# Fitting a helical minibinder to a cupin domain

A tyrosine sits on a β-strand among leucines and isoleucines, in a largely hydrophobic patch edged by polar side chains and backbone. This is our site on a cupin type-2 domain-containing protein from Candidatus Peregrinibacteria, and the binder is an 81-residue helical miniprotein. All structures and binding outcomes here are predictions, with no measurements behind them.

Target: MSTVKITRPSPVHEDDRGIITDLINTAENPVYHIGMITFTKGAVRANHYHKVSEQYDYILEGSIELVTKETDHPDAEVQTVVMHPGDLAYIPANVIHAYRALTPATIIDMTTRSREATGYEDDTVRAEPIL

Starting binder: MSYVEKLLERAQKILKRGQEGKEPEDFSKETVQQLLVTVAMVLISLGDVKRVKRLMEIAQEDPSSKVVEEVEKILEELEKQ

Modelled complex:
Amino acid sequence: MSTVKITRPSPVHEDDRGIITDLINTAENPVYHIGMITFTKGAVRANHYHKVSEQYDYILEGSIELVTKETDHPDAEVQTVVMHPGDLAYIPANVIHAYRALTPATIIDMTTRSREATGYEDDTVRAEPIL
Amino acid sequence: MSYVEKLLERAQKILKRGQEGKEPEDFSKETVQQLLVTVAMVLISLGDVKRVKRLMEIAQEDPSSKVVEEVEKILEELEKQ
Repeated sequence: MSTVKITRPSPVHEDDRGIITDLINTAENPVYHIGMITFTKGAVRANHYHKVSEQYDYILEGSIELVTKETDHPDAEVQTVVMHPGDLAYIPANVIHAYRALTPATIIDMTTRSREATGYEDDTVRAEPIL
Repeated sequence: MSYVEKLLERAQKILKRGQEGKEPEDFSKETVQQLLVTVAMVLISLGDVKRVKRLMEIAQEDPSSKVVEEVEKILEELEKQ
């Protein structure tokens, strides 16, 4: 079973032009959709899980609180982490997640399922708010 | 081959395949989305926050032709480096 992973990918190369940082190994789980999501301070989004889709959320600007709860265990604990620019969250399928912006924030949201895929409309399941 | 070089190569292949006798406005939604994903990942990997924001803003406002045009510009500029 896959778990939530929060990383701050470190540069693999640096020179006078800047840095290069590896983000996602797509060979095993390709990303098919990307979006940009903005938050006003205090905004809460999501409070859902996906049946099939996995997602990678990269913090571009601001500070944002990510709250998660696994659905496989009825007594699973809610996990909370504050993310900052440069942080990357991997959220597997069947994990309830929600975001609350602590400042105005921007994330790049990448998912493994196309919005055109068969059954896409049923992939997102609303959960009781955990945030 | 580096992560960024692999992504740039993939983006060029996707672009070339999409251009087979087509204008930017005729690219399929799937092709445009794959270009967007691949090029956005390049820009984020390079730390180019300003350019990735602009690319994503273009993608939100309007259709595939403007995204394809911006991708072409980005790839051409990156090849000069």

Every mutation is in the binder and is made on the running best, which is initially the starting design.

## p.Tyr3Thr/p.Gln33Arg

Tyr3, on helix 1, touches target Asp22 and hydrogen-bonds to the target's Ile24 backbone. Gln33, on helix 2, rests on target His33.

Q: How would you characterise the binding outcome?

A: Predicted binding is about unchanged, so the starting design stays. The binder shifts, with Thr3 touching target Ile24 and hydrogen-bonding to Asn25, and Arg33 lying on target Tyr32. New contacts appear to offset lost ones.

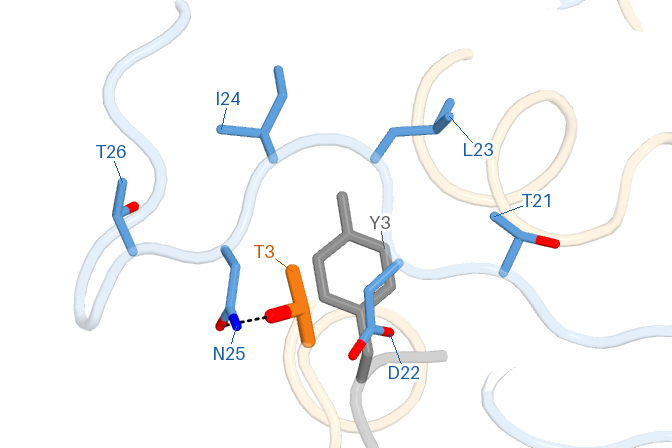
p.Tyr3Thr near target Asp22, Ile24 and Asn25, with the old side chain gray, the new one orange and target residues blue. Throughout, dashed lines are the polar contacts of just the one model drawn; the discussion ignores those that don't recur across predictions.

## p.Leu36Glu/p.Ala40Ile/p.Leu46Met/p.Lys53Met

On helix 2, Leu36 packs against target Ile34, Ala40 grazes it, and Leu46 meets target Ile20. Lys53, on helix 3, touches target Leu60 and forms a salt bridge with Glu61.

Q: How does predicted affinity change?

A: It falls steeply, and no reliable pose emerges. Placing a charge against isoleucine and removing the salt bridge are both plausible causes.

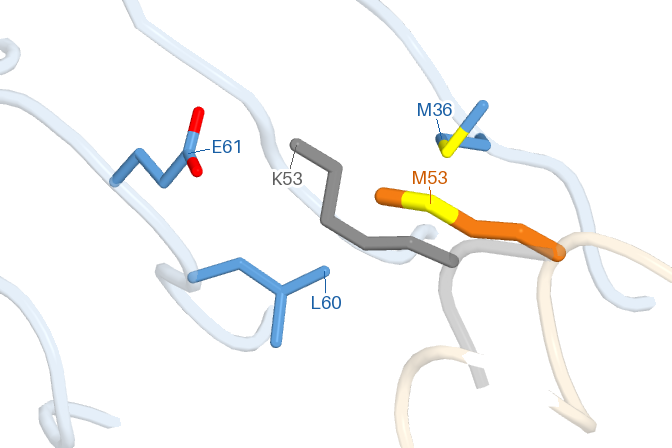
p.Lys53Met beside target Met36, Leu60 and Glu61.

## p.Leu36Phe/p.Leu46Ser/p.Val49Met/p.Met56Phe

Leu36 and Leu46 contact target Ile34 and Ile20. On helix 3, Val49 meets target Leu60, and Met56 spans target Ile34, Gly35 and Met36.

Q: Harmful or helpful to the complex?

A: Very harmful, by prediction, with no dependable placement. Rigid rings may crowd a strand that aliphatic side chains fit comfortably.

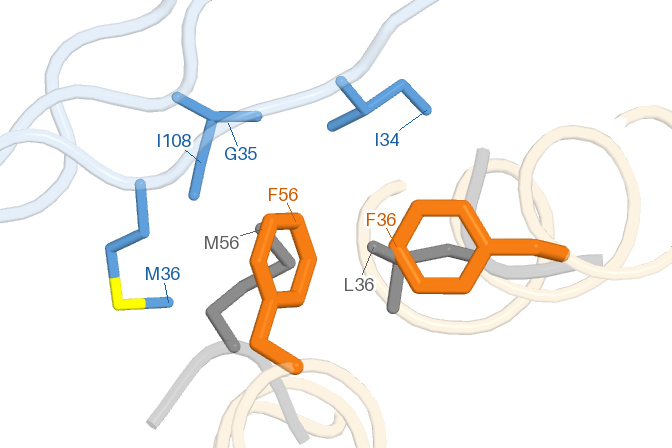
p.Met56Phe and p.Leu36Phe around target Ile34, Gly35, Met36 and Ile108.

## p.Val4Arg/p.Met41Leu/p.Met56Val

Val4 brushes target Ile20, Met41 skims target Leu23 and Ile24, and Met56 covers target Ile34 through Met36.

Q: Would this variant bind better or worse than the running best?

A: Much worse, in the model. Leu41 gains target Ile24, and Val56 touches target Ile34, Met36 and Ile108, but the binder moves and loses contact with target Asp22 and His33. Local gains may be spoiling the wider fit.

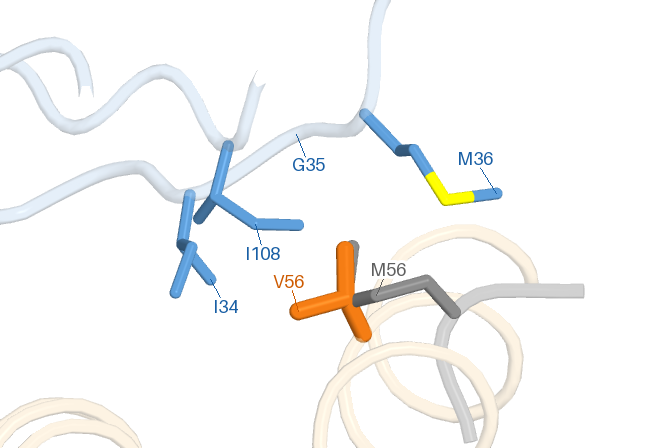
p.Met56Val among target Ile34, Gly35, Met36 and Ile108.

## p.Tyr3Phe/p.Val4Met/p.Ile44Val

Tyr3 engages target Asp22 and Ile24, while Val4 hardly reaches target Ile20. Ile44, on helix 2, nestles among target Leu23, Tyr58 and Ile108.

Q: How do these mutations rate?

A: Most likely very harmful, as no convincing complex is predicted. Losing a hydroxyl at position 3 and a methyl group at 44 could each contribute.

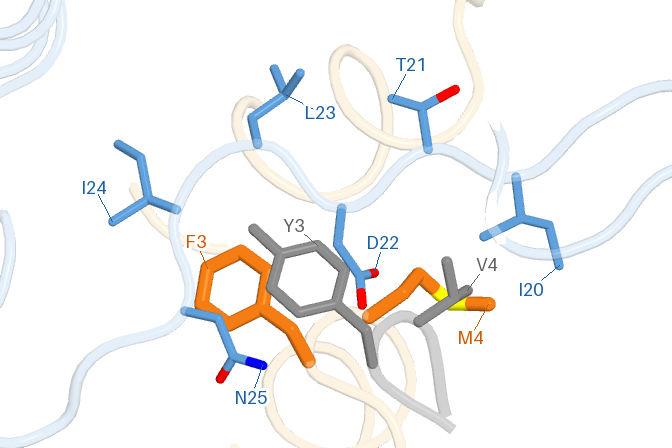
p.Tyr3Phe and p.Val4Met near target Ile20, Asp22 and Ile24.

## p.Met41Lys/p.Ser45Asn/p.Val49Lys/p.Gln60Asn

Met41 skims target Leu23, and Val49 touches target Leu60. Ser45 and Gln60 hydrogen-bond to the target backbone at Thr21 and Met36, respectively.

Q: What is the binding outcome?

A: Predicted binding is badly impaired and the pose is uncertain. The lysines probably bring charge onto a surface too greasy to accommodate it.

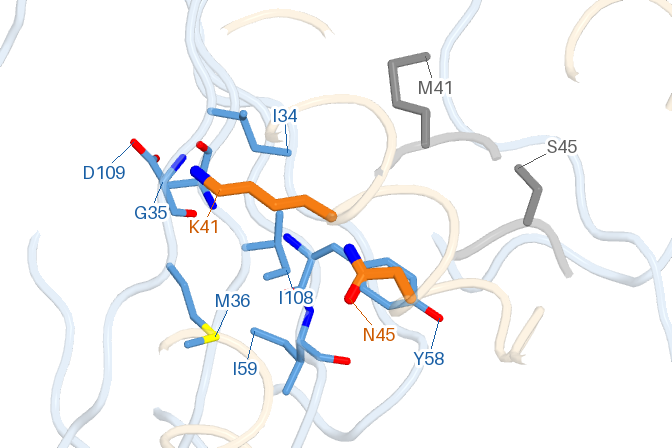
p.Ser45Asn and p.Met41Lys laid onto the earlier pose, with target Ile34, Tyr58 and Ile108.

## p.Val37Ile/p.Glu57His

Val37, on helix 2, contacts target Val31, His33 and Ile34. Glu57, on helix 3, only grazes target Met36.

Q: What happens to predicted affinity?

A: It rises, and this becomes the running best. Ile37 keeps valine's partners and adds target Tyr32, while His57 settles against target Met36. Either could help by covering more surface, although Leu46 leaves target Ile20.

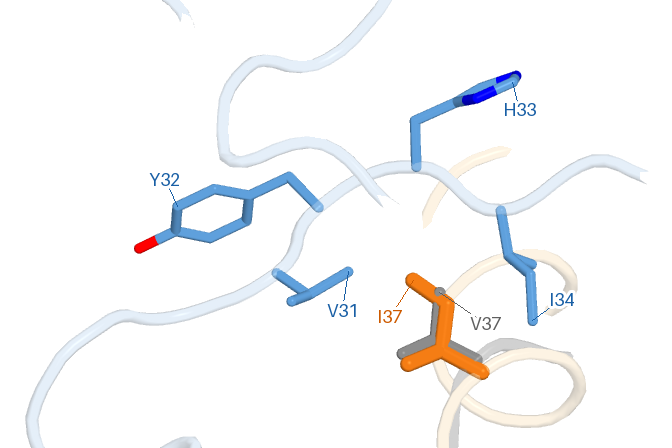
p.Val37Ile against target Val31, Tyr32, His33 and Ile34.

## p.Gln34Asn/p.Ile37Thr

Gln34 lightly touches target Val31 and Tyr32. Ile37 covers target Val31 through Ile34.

Q: Does this pair help or harm the complex?

A: It is predicted to do considerable harm. Thr37 retains only target Val31 and Ile34, and Asn34 remains marginal. Threonine is branched like isoleucine but smaller and polar, which probably suits this patch poorly.

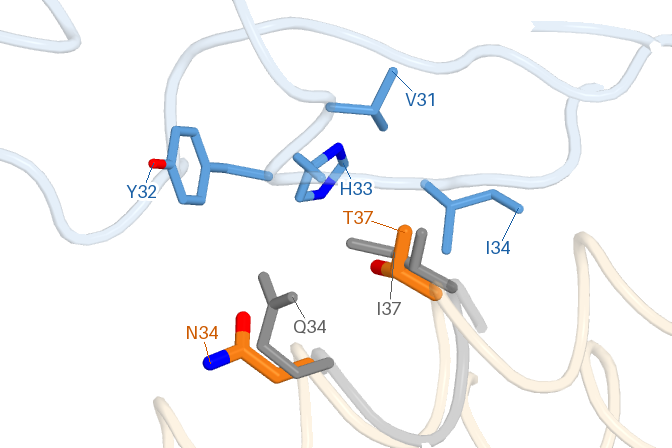
p.Ile37Thr and p.Gln34Asn along target Val31 through Ile34.

## p.Ile44Val/p.Gln81Arg

Ile44 contacts target Leu23, Tyr58 and Ile108. The terminal Gln81 just brushes target Arg17.

Q: Better or worse than the running best?

A: Worse, by prediction. Val44 no longer reaches target Ile108, Val49 loses target Leu60, and Arg81 stays peripheral. Valine may underfill this hydrophobic spot.

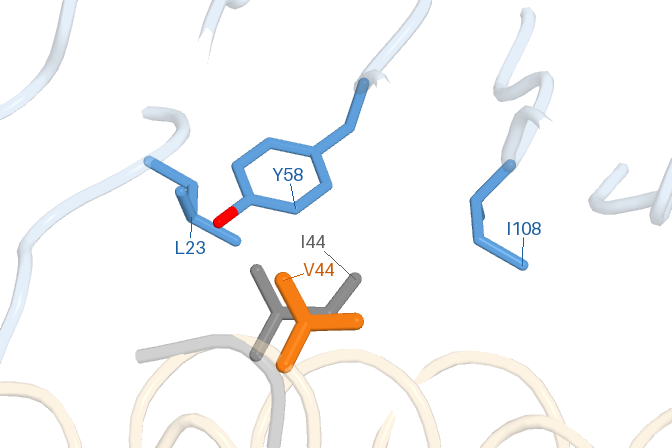
p.Ile44Val beside target Leu23, Tyr58 and Ile108.

## p.Ala40Arg/p.Gly47Ala

Ala40 sits near target Ile34. Gly47, in the loop after helix 2, has no stable partner.

Q: What rating does this pair earn?

A: Very harmful, most likely: the prediction finds no trustworthy pose. Arginine may not fit where alanine did, and the turn may need glycine's flexibility.

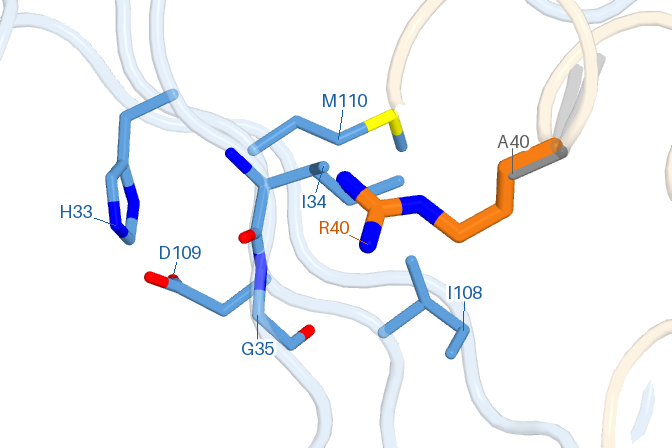
p.Ala40Arg overlaid on the earlier pose, near target Ile34, Ile108 and Met110.

## p.Tyr3Thr/p.Glu5Asp/p.Gln33Arg/p.His57Glu

Tyr3 engages target Asp22 and Ile24, and Glu5 has no steady partner. Gln33 touches target His33 and bonds to the Ile34 backbone. His57 rests on target Met36.

Q: How would you describe the binding outcome?

A: Predicted binding improves, giving a new running best. In a shifted pose, Thr3 hydrogen-bonds to target Glu14 and touches Ile20 and Ile24. Arg33 lies on target Tyr32 and bonds to its backbone. Asp5 makes no steady contact, and Glu57 barely any. Thr3 and Arg33 were neutral together earlier, so any benefit seems to depend on Ile37 or Asp5.

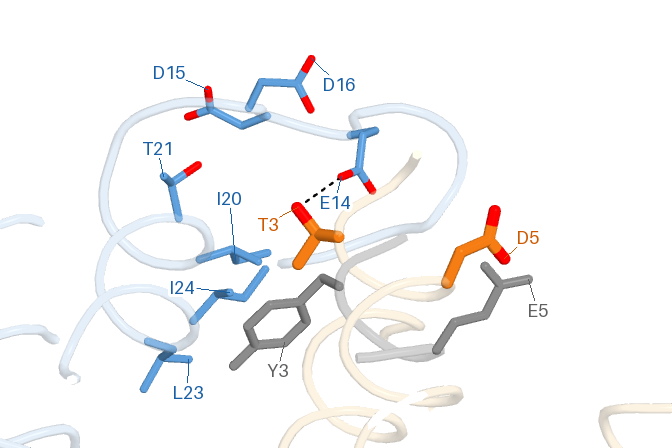
p.Tyr3Thr and p.Glu5Asp with target Glu14, Ile20 and Ile24.

## p.Lys6Arg/p.Arg33Tyr/p.Gly47Asp/p.Asp62Leu

Lys6 touches target Ile24, and Arg33 holds target Tyr32. Gly47 skims target Pro9, Ser10 and Tyr58, while Asp62 has no steady partner.

Q: Which way does predicted affinity move?

A: It falls. Tyr33 engages target His33 and Ile34, and Asp47 hydrogen-bonds to target Tyr58. However, the pose shifts, Arg6 finds no partner and Thr3 loses target Glu14, which may outweigh those gains.

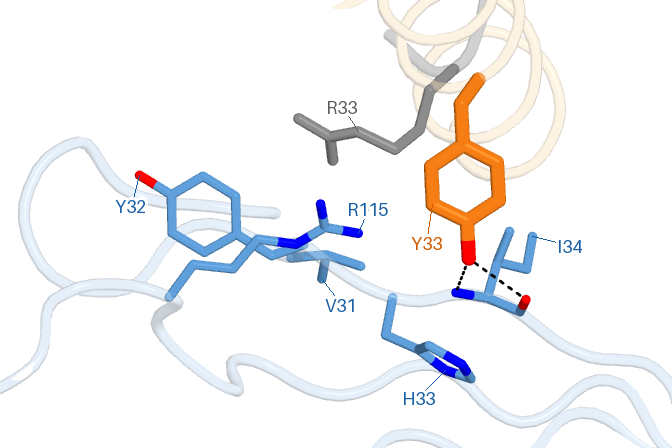
p.Arg33Tyr near target Tyr32, His33 and Ile34.

## p.Ile44Val/p.Ser45Thr/p.Asp48Gln

Ile44 now sits on target Tyr58 and Met110. Ser45 brushes target Pro9 through Pro11 and Ile20, and the loop residue Asp48 grazes target Tyr58.

Q: Is this set helpful or harmful?

A: Harmful, in the model. Val44 touches target Ile24, Tyr58 and Leu88, and Thr45 meets target Ile20. Thr3 again loses target Glu14, so repacking the centre may displace helix 1.

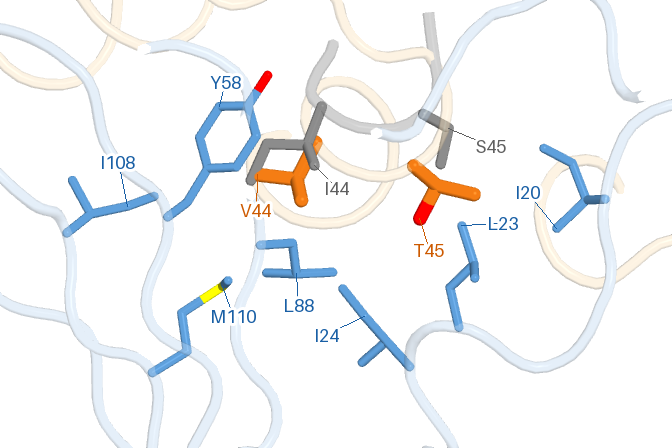
p.Ile44Val and p.Ser45Thr among target Ile20, Tyr58, Leu88 and Met110.

## p.Thr3Tyr/p.Ala11Ile/p.Ser45Asp/p.Leu46Pro

Thr3 bonds to target Glu14, and Ala11 has no steady partner. Ser45 skims target Pro11, against which Leu46 packs.

Q: Would this bind better or worse than the running best?

A: Far worse, by prediction, with no settled pose. Tyrosine served at position 3 before but may not suit the shifted arrangement, and proline could distort the end of helix 2.

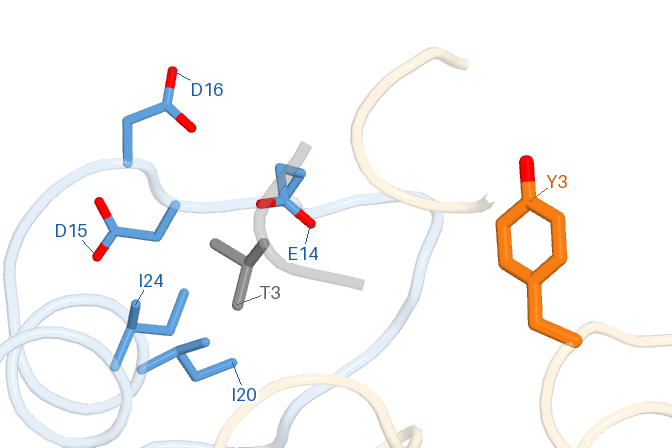
p.Thr3Tyr placed on the earlier pose, beside target Glu14, Ile20 and Ile24.

## p.Gly47Pro/p.Glu57His

Gly47 lies near target Pro9, Ser10 and Tyr58. Glu57 grazes target Met36.

Q: How does this pair rate?

A: Most likely very harmful to modelled binding. His57 regains target Met36, but the binder shifts and Thr3 loses target Glu14 and Ile24. His57 was part of an earlier gain, so proline stiffening the turn is the likelier cause.

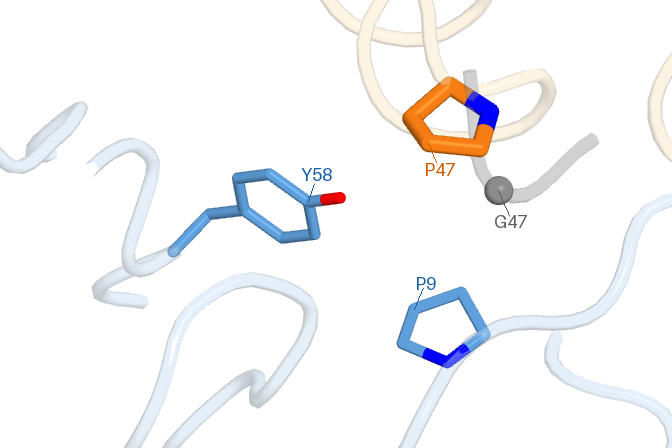
p.Gly47Pro near target Pro9 and Tyr58.

## p.Thr3Asp/p.Val49Glu

Thr3 hydrogen-bonds to target Glu14. Val49 contacts target Tyr58 and Leu60.

Q: What becomes of binding?

A: It is severely impaired in the prediction, which yields no credible pose. Asp3 would face a like charge, and Glu49 would press a carboxylate against hydrophobic side chains. Either could be enough.

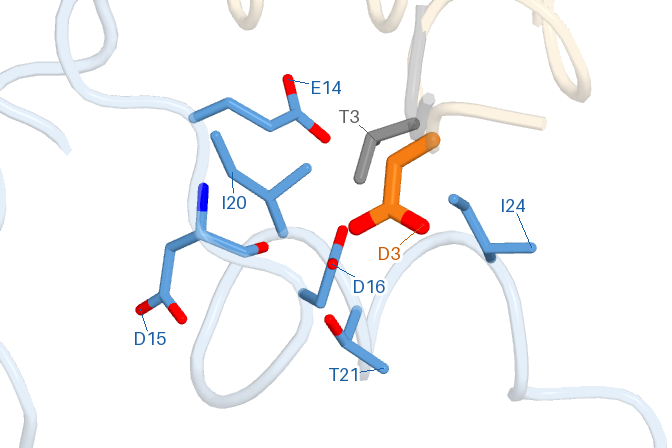
p.Thr3Asp superposed on the earlier pose, near target Glu14, Asp15 and Asp16.

## p.Val4Ser/p.Lys6Arg/p.Glu79Lys

Lys6 lies against target Ile24. Neither Val4 nor Glu79, on helix 4, touches the target consistently.

Q: How does predicted affinity respond?

A: It rises, and this variant is carried forward. Arg6 keeps target Ile24 and hydrogen-bonds to Asn25, while binder Arg10 bonds to the target's Ile24 backbone. Ser4 and Lys79 make no steady contact. Arginine's long, hydrogen-bonding side chain is a plausible contributor, though it found no partner in an earlier, shifted pose.

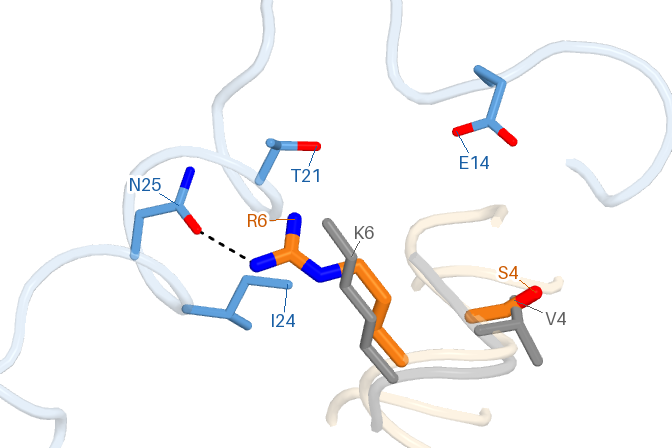
p.Lys6Arg and p.Val4Ser with target Glu14, Thr21, Ile24 and Asn25.

## p.Arg6Phe/p.Met41Glu

Arg6 engages target Ile24 and Asn25. Met41 rests on target Leu23.

Q: Do these help or harm the complex?

A: They are predicted to harm it greatly. Phe6 finds no partner, Glu41 only skims target Leu23 and Ile24, and the shifted binder loses Ile24 contacts from Leu7 and Arg10. Lost hydrogen bonding and a misplaced charge may both matter.

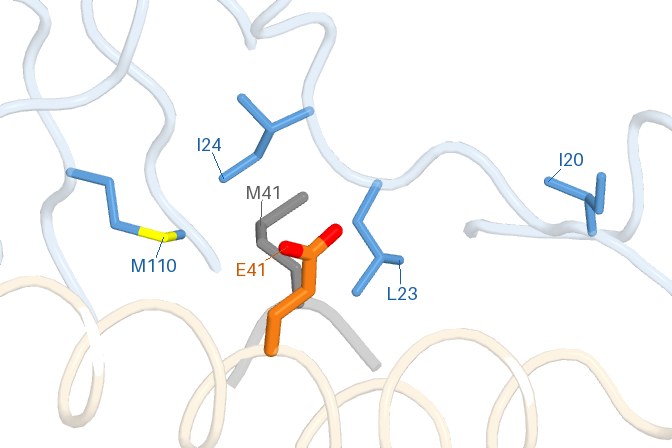
p.Met41Glu near target Ile20, Leu23, Ile24 and Met110.

## p.Arg33Leu/p.Ile44Glu/p.Ser45Thr/p.Lys53Arg

Arg33 holds target Tyr32, Ile44 contacts target Tyr58 and Leu88, and Ser45 brushes target Ile20. Lys53 pairs with target Glu61.

Q: Is binding better or worse than for the running best?

A: Predicted binding is much worse, with no reliable pose. Burying Glu44 is the leading suspect, although Leu33 also gives up side-chain hydrogen bonding.

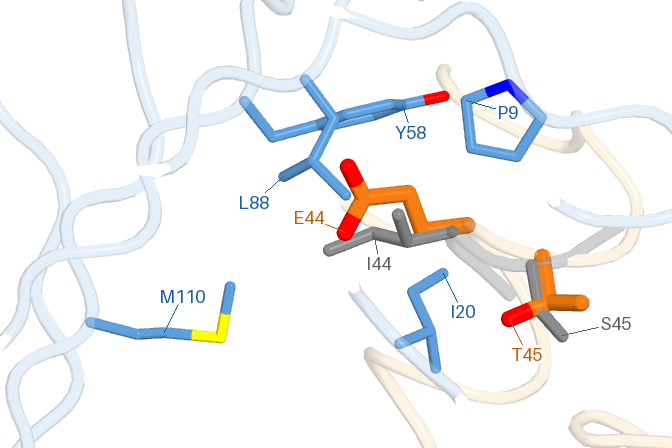
p.Ile44Glu and p.Ser45Thr set onto the earlier pose, near target Ile20, Tyr58 and Leu88.

## The final design

The overall best carries p.Tyr3Thr/p.Val4Ser/p.Glu5Asp/p.Lys6Arg/p.Gln33Arg/p.Val37Ile/p.Glu79Lys. It is predicted to bind far better than the start, and its interface is modelled with confidence.

Final binder: MSTSDRLLERAQKILKRGQEGKEPEDFSKETVRQLLITVAMVLISLGDVKRVKRLMEIAQEDPSSKVVEEVEKILEELKKQ

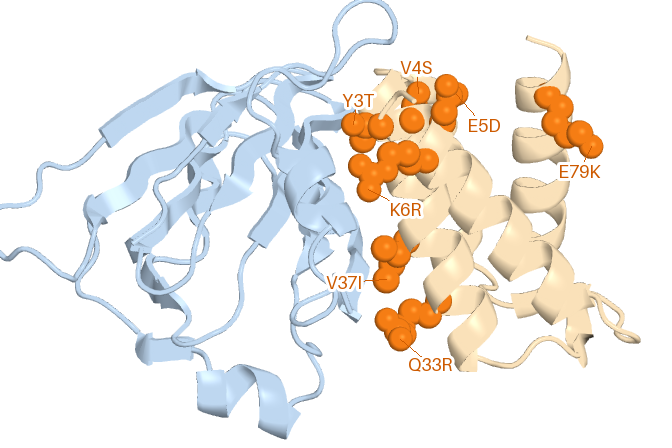
The final complex, with the target pale blue, the binder pale orange and side chains that differ from the start as orange spheres.

## What this target wants

The predictions favor an aliphatic centre. Binder Leu36, Ile37 and Met56 cover target Ile34, while Ile44, Val49 and Val52 gather around target Tyr58, and Met41 meets target Leu23.

At the rim, they favor side chains that both pack and make polar contacts. These include a small hydroxyl-bearing Thr3 by target Glu14, Arg6 and Arg10 at target Ile24 and Asn25, Arg33 on target Tyr32, and Lys53 paired with target Glu61.

They disfavor charges at binder positions 36, 40, 41, 44 and 49, aromatic rings at 36 and 56, shrinking Ile37 or Ile44, an acid at 3, and replacing Gly47. Because these mutations all came in groups, the preference at any single position remains an inference.